The surface this binder covered belonged to a SPOR domain-containing protein from Flavobacteriaceae: a helix lined with leucines, lysines and a methionine, and beside it a patch of aromatic and basic residues.

Here is the target: MKILFFILCISWSLTAKAQNTSVNIQKLDSLLLLKKNMIKNHDIKSFYTIQLFSGNRKNAENAKTEYDSKDYKYPVTIEYETPNYKVWIGQFRTKLYADKAFNEIKKDYPNALILRPG

And here is the starting design, a two-helix minibinder of 64 residues: SDDEEIAKDIILFAMMKGFDRLLEYAKEVIEDPDASQEEVENALNATENFGKAFEDFLEFIDSQ

Backbone model:
């Protein structure tokens, strides 16, 4: 009697844990599908950005600090793409707006590159 | 205006990256054998709530 009850409790607990894991994975998969559908339904494409610098980490950090001092409205990030650290500014859905941003900054950054990662 | 479109693109990118980070976090919590079911549900719910806000923003910019 007691041994059978104990075996049934262990079996029930293992089944419940496996079911919870499956439900959690299904929920995550539905959220990944939501992202995919939002990208498709709203025609979200990869973004254009402007590269100001590519080189070693210290020089990339210096380039970011220099950019921050100029008080431009475009957010700046440092991205690592082996073997270089890159300074990118702005995120634009269209090349038109990337070109406008480049024209604004080109006096300070004449060698900047417009690119579309991804 | 051009400034509004640039701002929308910056916000849109930030929301997409934020949603990606929440999806990745939720996956990590699900895969953690020490995470409680409450922690998993909180991570999934936070991710879902952000995703709905992101979709609302997309509908807003599409209506412009």
């Amino acid at each position: 009697m007691k041994i059978l009850f104990f075996i049934l409790c262990i079996s029930w607990s293992l089944t419940a844990k496996a079911q919870n894991t499956s439900v959690n994975i299904q929920k995550l998969d539905s959220l990944l599908l939501l992202k995919k559908n939002m990208i498709k339904n709203h025609d979200i494409k990869s973004f254009y950005t402007i590269q100001l610098f590519s080189g070693n980490r210290k020089n990339a950090e210096n380039a970011k600090t220099e950019y921050d001092s100029k008080d431009y409205k475009y957010p700046v990030t440092i991205e690592y793409e082996t073997p270089n650290y890159k300074v990118w500014i702005g995120q634009f859905r269209t090349k038109l707006y990337a070109d406008k941003a480049f024209n604004e900054i080109k006096k300070d950054y004449p060698n900047a590159l417009i690119l579309r990662p991804g | 205006s051009d400034d509004e479109e640039i701002a929308k693109d910056i916000i849109l990118f930030a929301m997409m990256k934020g949603f990606d980070r929440l999806l990745e976090y939720a996956k990590e919590v699900i895969e953690d054998p020490d995470a409680s079911q409450e922690e998993v549900e909180n991570a999934l719910n936070a991710t879902e709530n952000f995703g709905k806000a992101f979709e609302d923003f997309l509908e807003f910019i599409d209506s412009q």

The binder's first helix ran from target Y97, R93 and F47 across to K35 and L28. Its second followed the target helix from N20 to H42. Every structure I'll describe came from a model, and every effect on binding was computed from those structures rather than measured. Each step mutated the best design so far, which I'll call the reference.

Step one paired F13Y with E59D, and was predicted to make the starting design a better binder. Binder Y13 lay against target F47 and Q91, just as the phenylalanine had. At 59, the glutamate had simply rested on target H42, whereas the shorter aspartate hydrogen-bonded to it. That bond may have helped, but the mutations came together, so I can't divide the credit. Both went into the new reference.

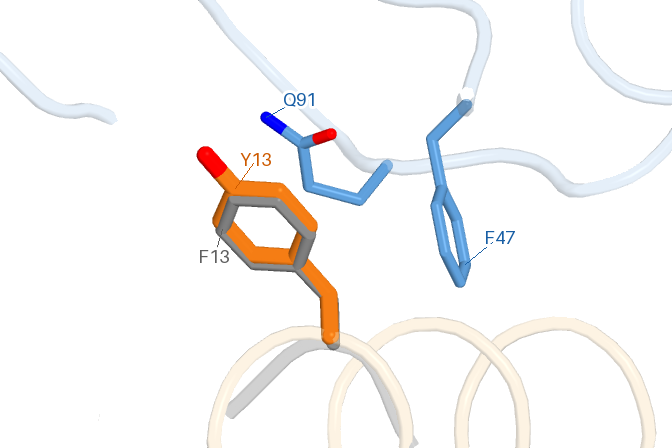
Binder F13Y, with the old side chain in gray, the new one in orange, and target F47 and Q91 in blue. These views use one predicted model apiece and draw its polar contacts as dashes; the discussion ignores those that don't recur across predictions.

In step two, the D2Y and D9Y variant showed greatly reduced predicted binding. Binder D2 had formed a salt bridge with target K100 and a hydrogen bond with Y97; tyrosine only leaned on them. Binder D9 had held target R93 by both charge and backbone, while Y9 offered a hydrogen bond without the charge. Removing acids from this basic patch was the likely cost.

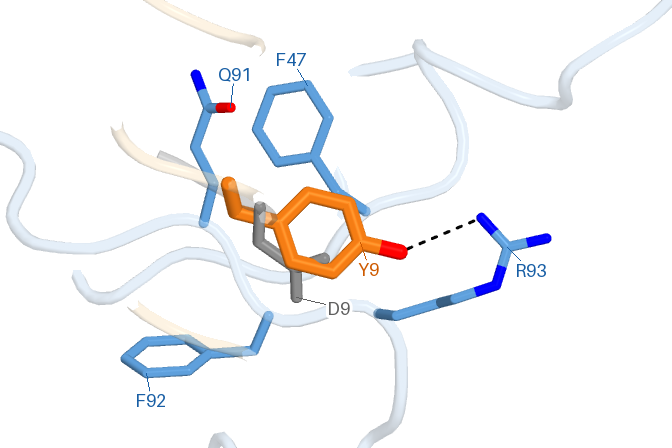
Binder D9Y beside target F47, Q91, F92 and R93.

Step three was I30M with L58H, and here's my read of the prediction: probably a large loss in affinity. Binder I30 had sat against target N24 and L28, and binder L58 against M38, H42 and I44. The model couldn't place the variant reliably, so I had no new contacts to inspect. Polar histidine may have suited that largely greasy site poorly.

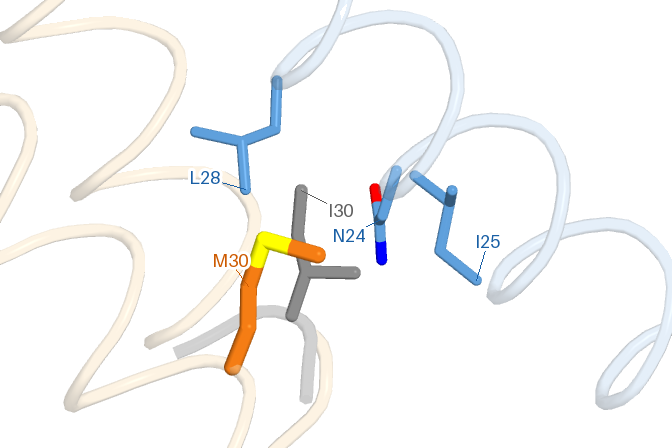
Binder I30M near target N24, I25 and L28.

In step four, L12F and L58M appeared to leave the modelled binder much worse at binding the target. Binder residue 12 left target F47 and R93 for I44, while methionine 58 kept H42 but let go of M38 and I44. The start of the first helix also lost contacts with target K73 and Y74. Perhaps the reshaped side chains disturbed how the helices sat.

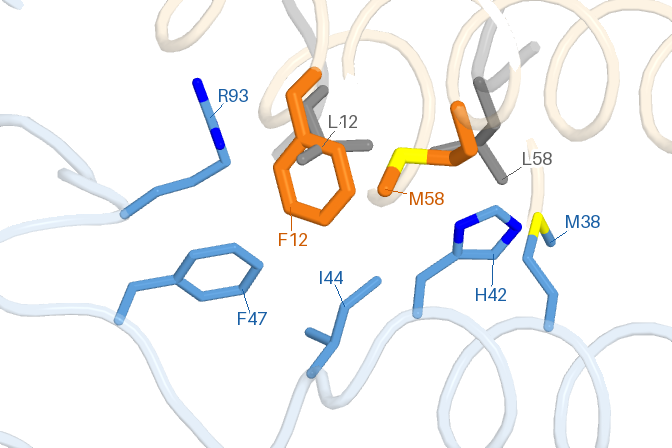
Binder L58M and L12F among target M38, H42, I44, F47 and R93.

Step five combined K8E with L58D, and the computed verdict was strongly detrimental. Binder K8 had only grazed target R93, whereas L58 had nestled among M38, H42 and I44. No trustworthy arrangement of the complex emerged. Burying a carboxylate against hydrophobic residues is expensive, so I suspected L58D, though this pair couldn't establish that.

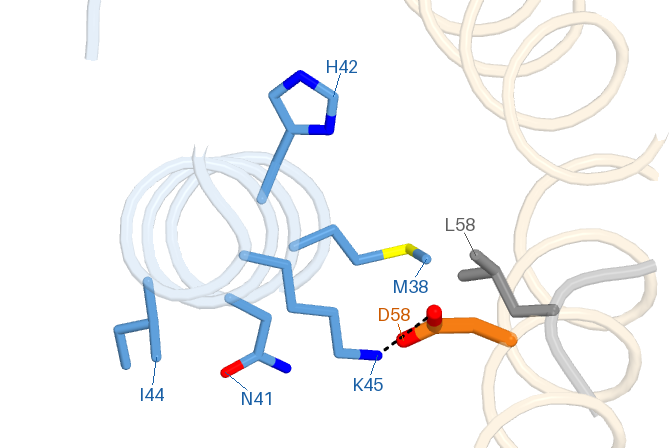
Binder L58D with target M38, N41, H42, I44 and K45.

When E55V and D62N were made in step six, predicted affinity fell sharply. Binder V55 still touched target M38, and N62 still hydrogen-bonded to H42, though it no longer lay snugly against it. Farther off, binder D3 lost its salt bridge to target K73, and Y13 came off F47. Both mutations removed negative charge, which may have mattered opposite so many lysines.

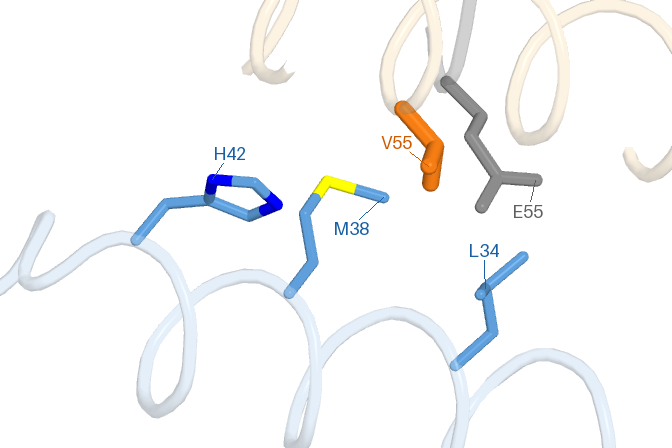
Binder E55V alongside target L34, M38 and H42.

Step seven brought Q37F and F54W, predicted to give a poorer binder than the reference. Phenylalanine 37 stayed on target N20 but couldn't supply the glutamine's hydrogen bond to N24. Tryptophan 54 met target M38 as before, so its extra bulk found no new partner. Either the missing bond or the larger ring could have been responsible.

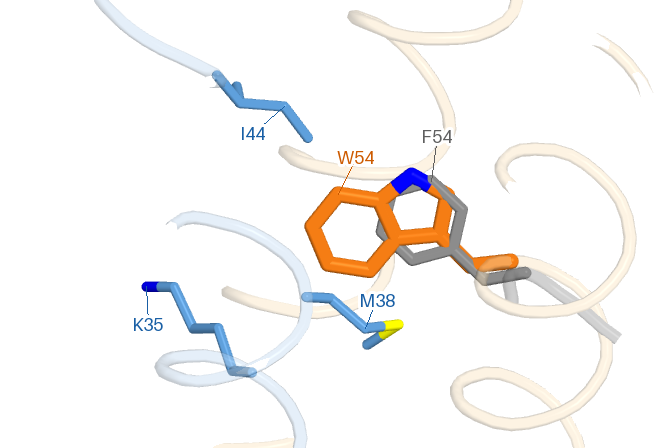
Binder F54W next to target K35, M38 and I44.

In step eight, the I10P and L44F variant showed far weaker computed binding. Binder I10 had rested on target P75, and proline found no lasting contact. Residue 44 moved from target N24, K27 and L28 to K27 and L31. The whole binder shifted, and its D2 lost hold of target Y97 and K100. Proline interrupts a helix's backbone hydrogen bonding, a plausible cause, although the bulkier phenylalanine may have contributed.

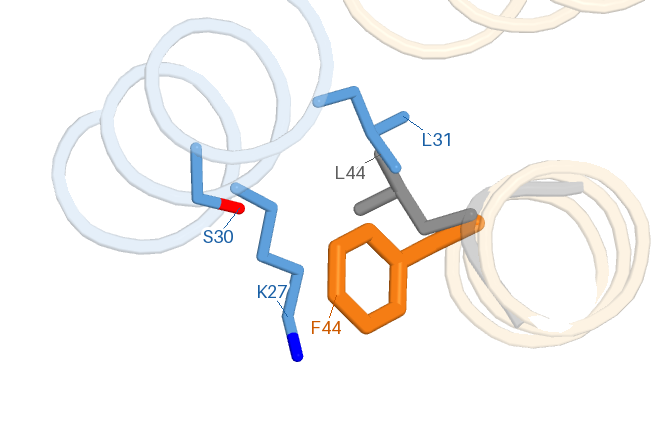
Binder L44F with target K27, S30 and L31, the old binder superimposed on the new pose.

For step nine, D20N with K27I, my read of the model was a probable loss in affinity. The salt bridge from binder D20 to target K35 became a hydrogen bond, and binder I27 lay on target L28 as the lysine had. At a distance, binder D2 lost touch with target Y97. These contacts didn't reveal which mutation was to blame.

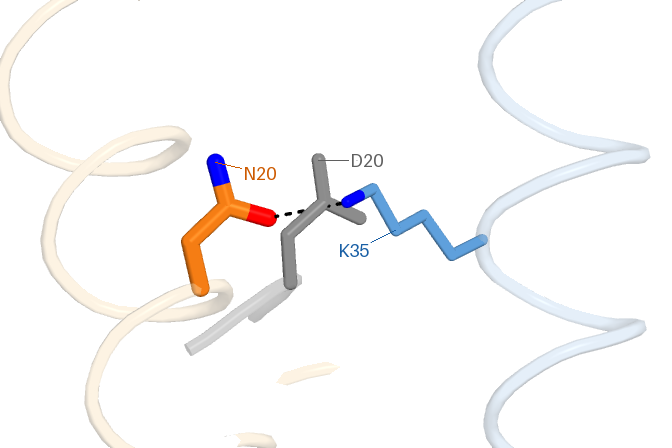
Binder D20N facing target K35.

Step ten was D20S alone, and in this model it appeared to leave the design better at binding the target. Serine also exchanged the salt bridge to target K35 for a hydrogen bond, so position 20 evidently didn't need a charge. A small, neutral side chain may have been cheaper to strip of water, though the contacts alone didn't explain the gain. D20S joined F13Y and E59D in the reference.

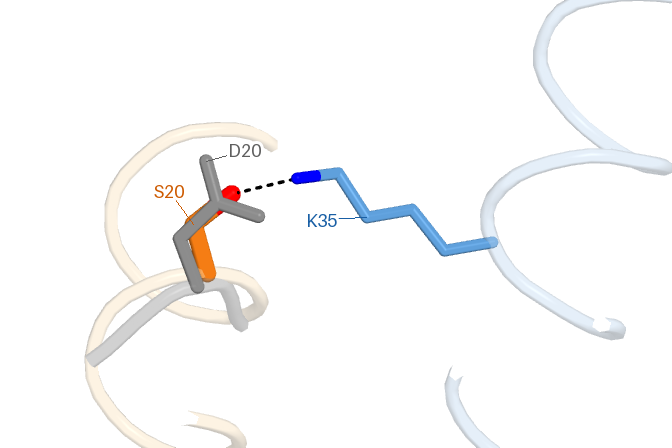
Binder D20S facing target K35.

Step eleven tried E5L with I10L, and the predicted verdict was heavily unfavorable. Binder L5 stayed on target Y97 but gave up the glutamate's salt bridge to R93. Leucine 10 left target P75 and only brushed Q91. Binder D2 also lost its hydrogen bond to Y97, and D9 its salt bridge to R93. Isoleucine and leucine branch differently, which might have mattered for reaching P75.

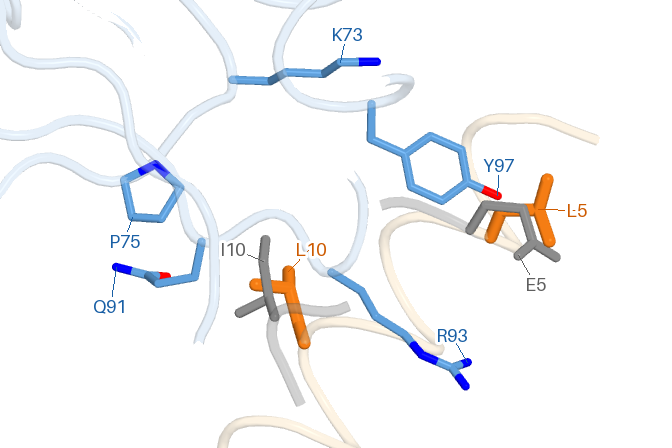
Binder I10L and E5L with target K73, P75, Q91, R93 and Y97.

With L23M and L58M in step twelve, the expected affinity dropped steeply. Yet both methionines kept the leucines' partners, and binder M23 even added target L28. Elsewhere, binder M16 moved from target I39 and I44 to F47, and binder Q37 lost its hydrogen bond to N24. That hardly explained so large a drop, although holding flexible methionines still does carry a price.

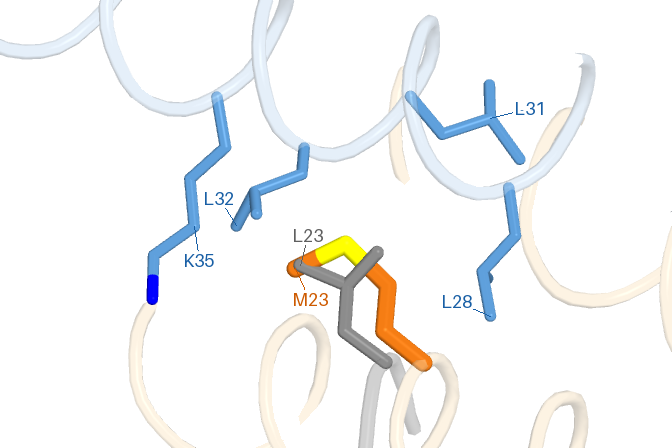
Binder L23M amid target L28, L31, L32 and K35.

Step thirteen introduced E5V and F54L, predicted to make a better binder than the reference. Valine 5 remained on target Y97, and leucine 54 on M38. The salt bridges from binder E5 and D9 to target R93 both disappeared, as in step eleven, which suggests that their loss alone hadn't caused that earlier result. Compact hydrophobic side chains may simply have fitted these spots well. Both mutations were carried forward, their separate contributions unknown.

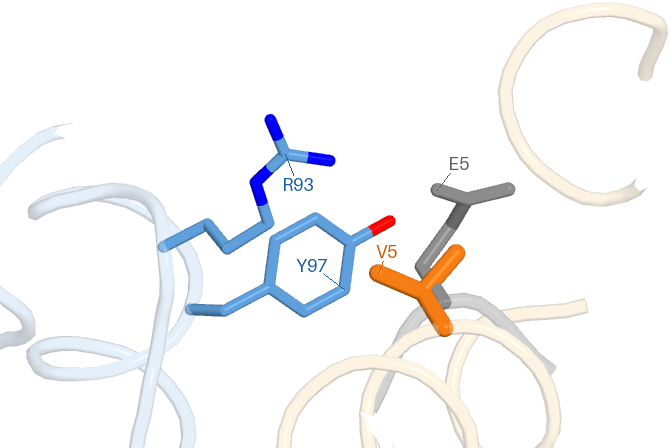
Binder E5V beside target R93 and Y97.

In step fourteen, the D2W and M16Y variant showed reduced binding in the prediction. Tryptophan 2 spread over target Y74, Y97, K100 and A101 and hydrogen-bonded to Y74, but gave up the aspartate's salt bridge to K100 and hydrogen bond to Y97. Tyrosine 16 kept target I39 and I44 and added K35. The broader contact apparently didn't repay what was lost.

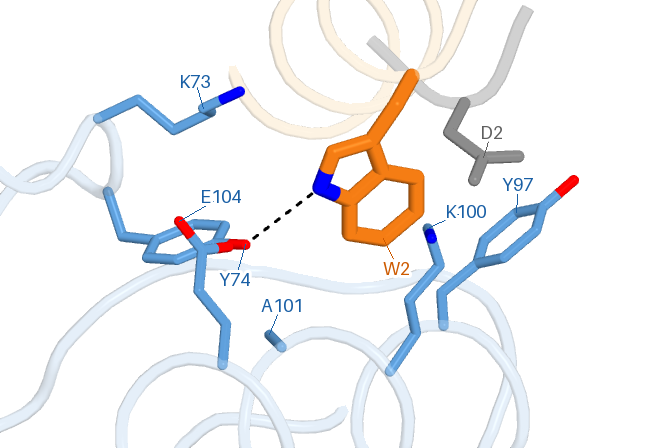
Binder D2W with target K73, Y74, Y97, K100, A101 and E104.

Step fifteen was D2S with F19V, and I read the computation as probably a large loss in affinity. Serine removed the charge that had paired with target K100, and valine removed the ring that had lain across target K35 and M38. The model found no convincing placement for this binder, and either mutation could have been the cause.

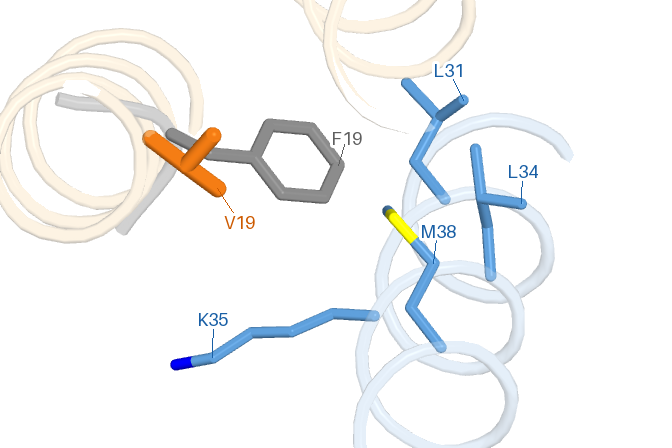
Binder F19V with target L31, L34, K35 and M38, the variant overlaid on the earlier design's pose.

Step sixteen took F19V by itself, and the modelled design appeared much worse at binding the target. Again its position was uncertain, this time with binder D2 intact, so F19V was enough to do the damage. Valine was probably too short to cover target M38 and the hydrocarbon stem of K35, and it is also less comfortable in a helix.

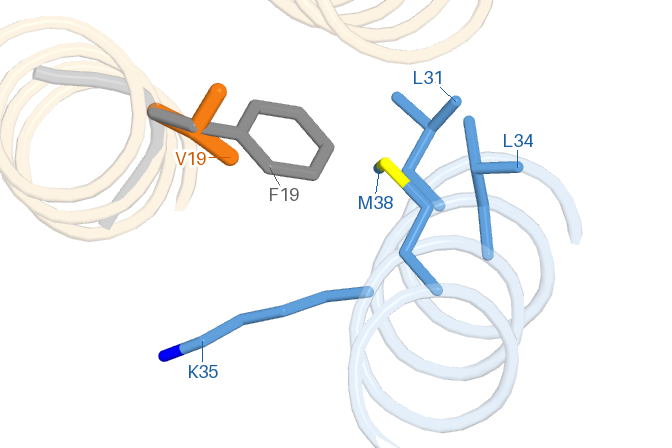
Binder F19V alone, superimposed on the earlier design's pose, near target L31, L34, K35 and M38.

So the best design overall came from step thirteen, carrying E5V, F13Y, D20S, F54L and E59D. It was predicted to bind far better than the starting design, and its interface was modelled with confidence.

Here is its sequence: SDDEVIAKDIILYAMMKGFSRLLEYAKEVIEDPDASQEEVENALNATENFGKALEDFLDFIDSQ

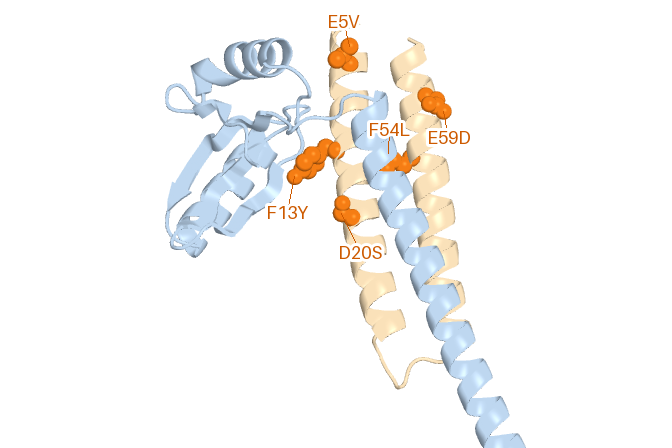
The whole final complex, with the target pale blue, the binder pale orange, and side chains that differ from the start as orange spheres.

What, then, did this target want? Along its helix, the predictions favored a well-fitted hydrophobic stripe: binder F19 on target K35 and M38, with binder L23, I30, L44 and L58 continuing the contact. Among those, only F19 was tested alone, but every variant that replaced L58 fared much worse. At the aromatic, basic patch, they favored aspartates at binder positions 2 and 9, facing target K100 and R93, along with isoleucine at 10 and an aromatic ring at 13. They also favored a small hydrogen-bonding serine at 20 and, on the evidence of paired mutations, compact hydrophobic residues at 5 and 54 and aspartates at 59 and 62 beside target H42.

The predictions argued against shrinking F19 to valine and, less directly, against proline in the first helix, polar residues at 58, methionines in place of fitted leucines, and large rings in place of the acids at 2 and 9.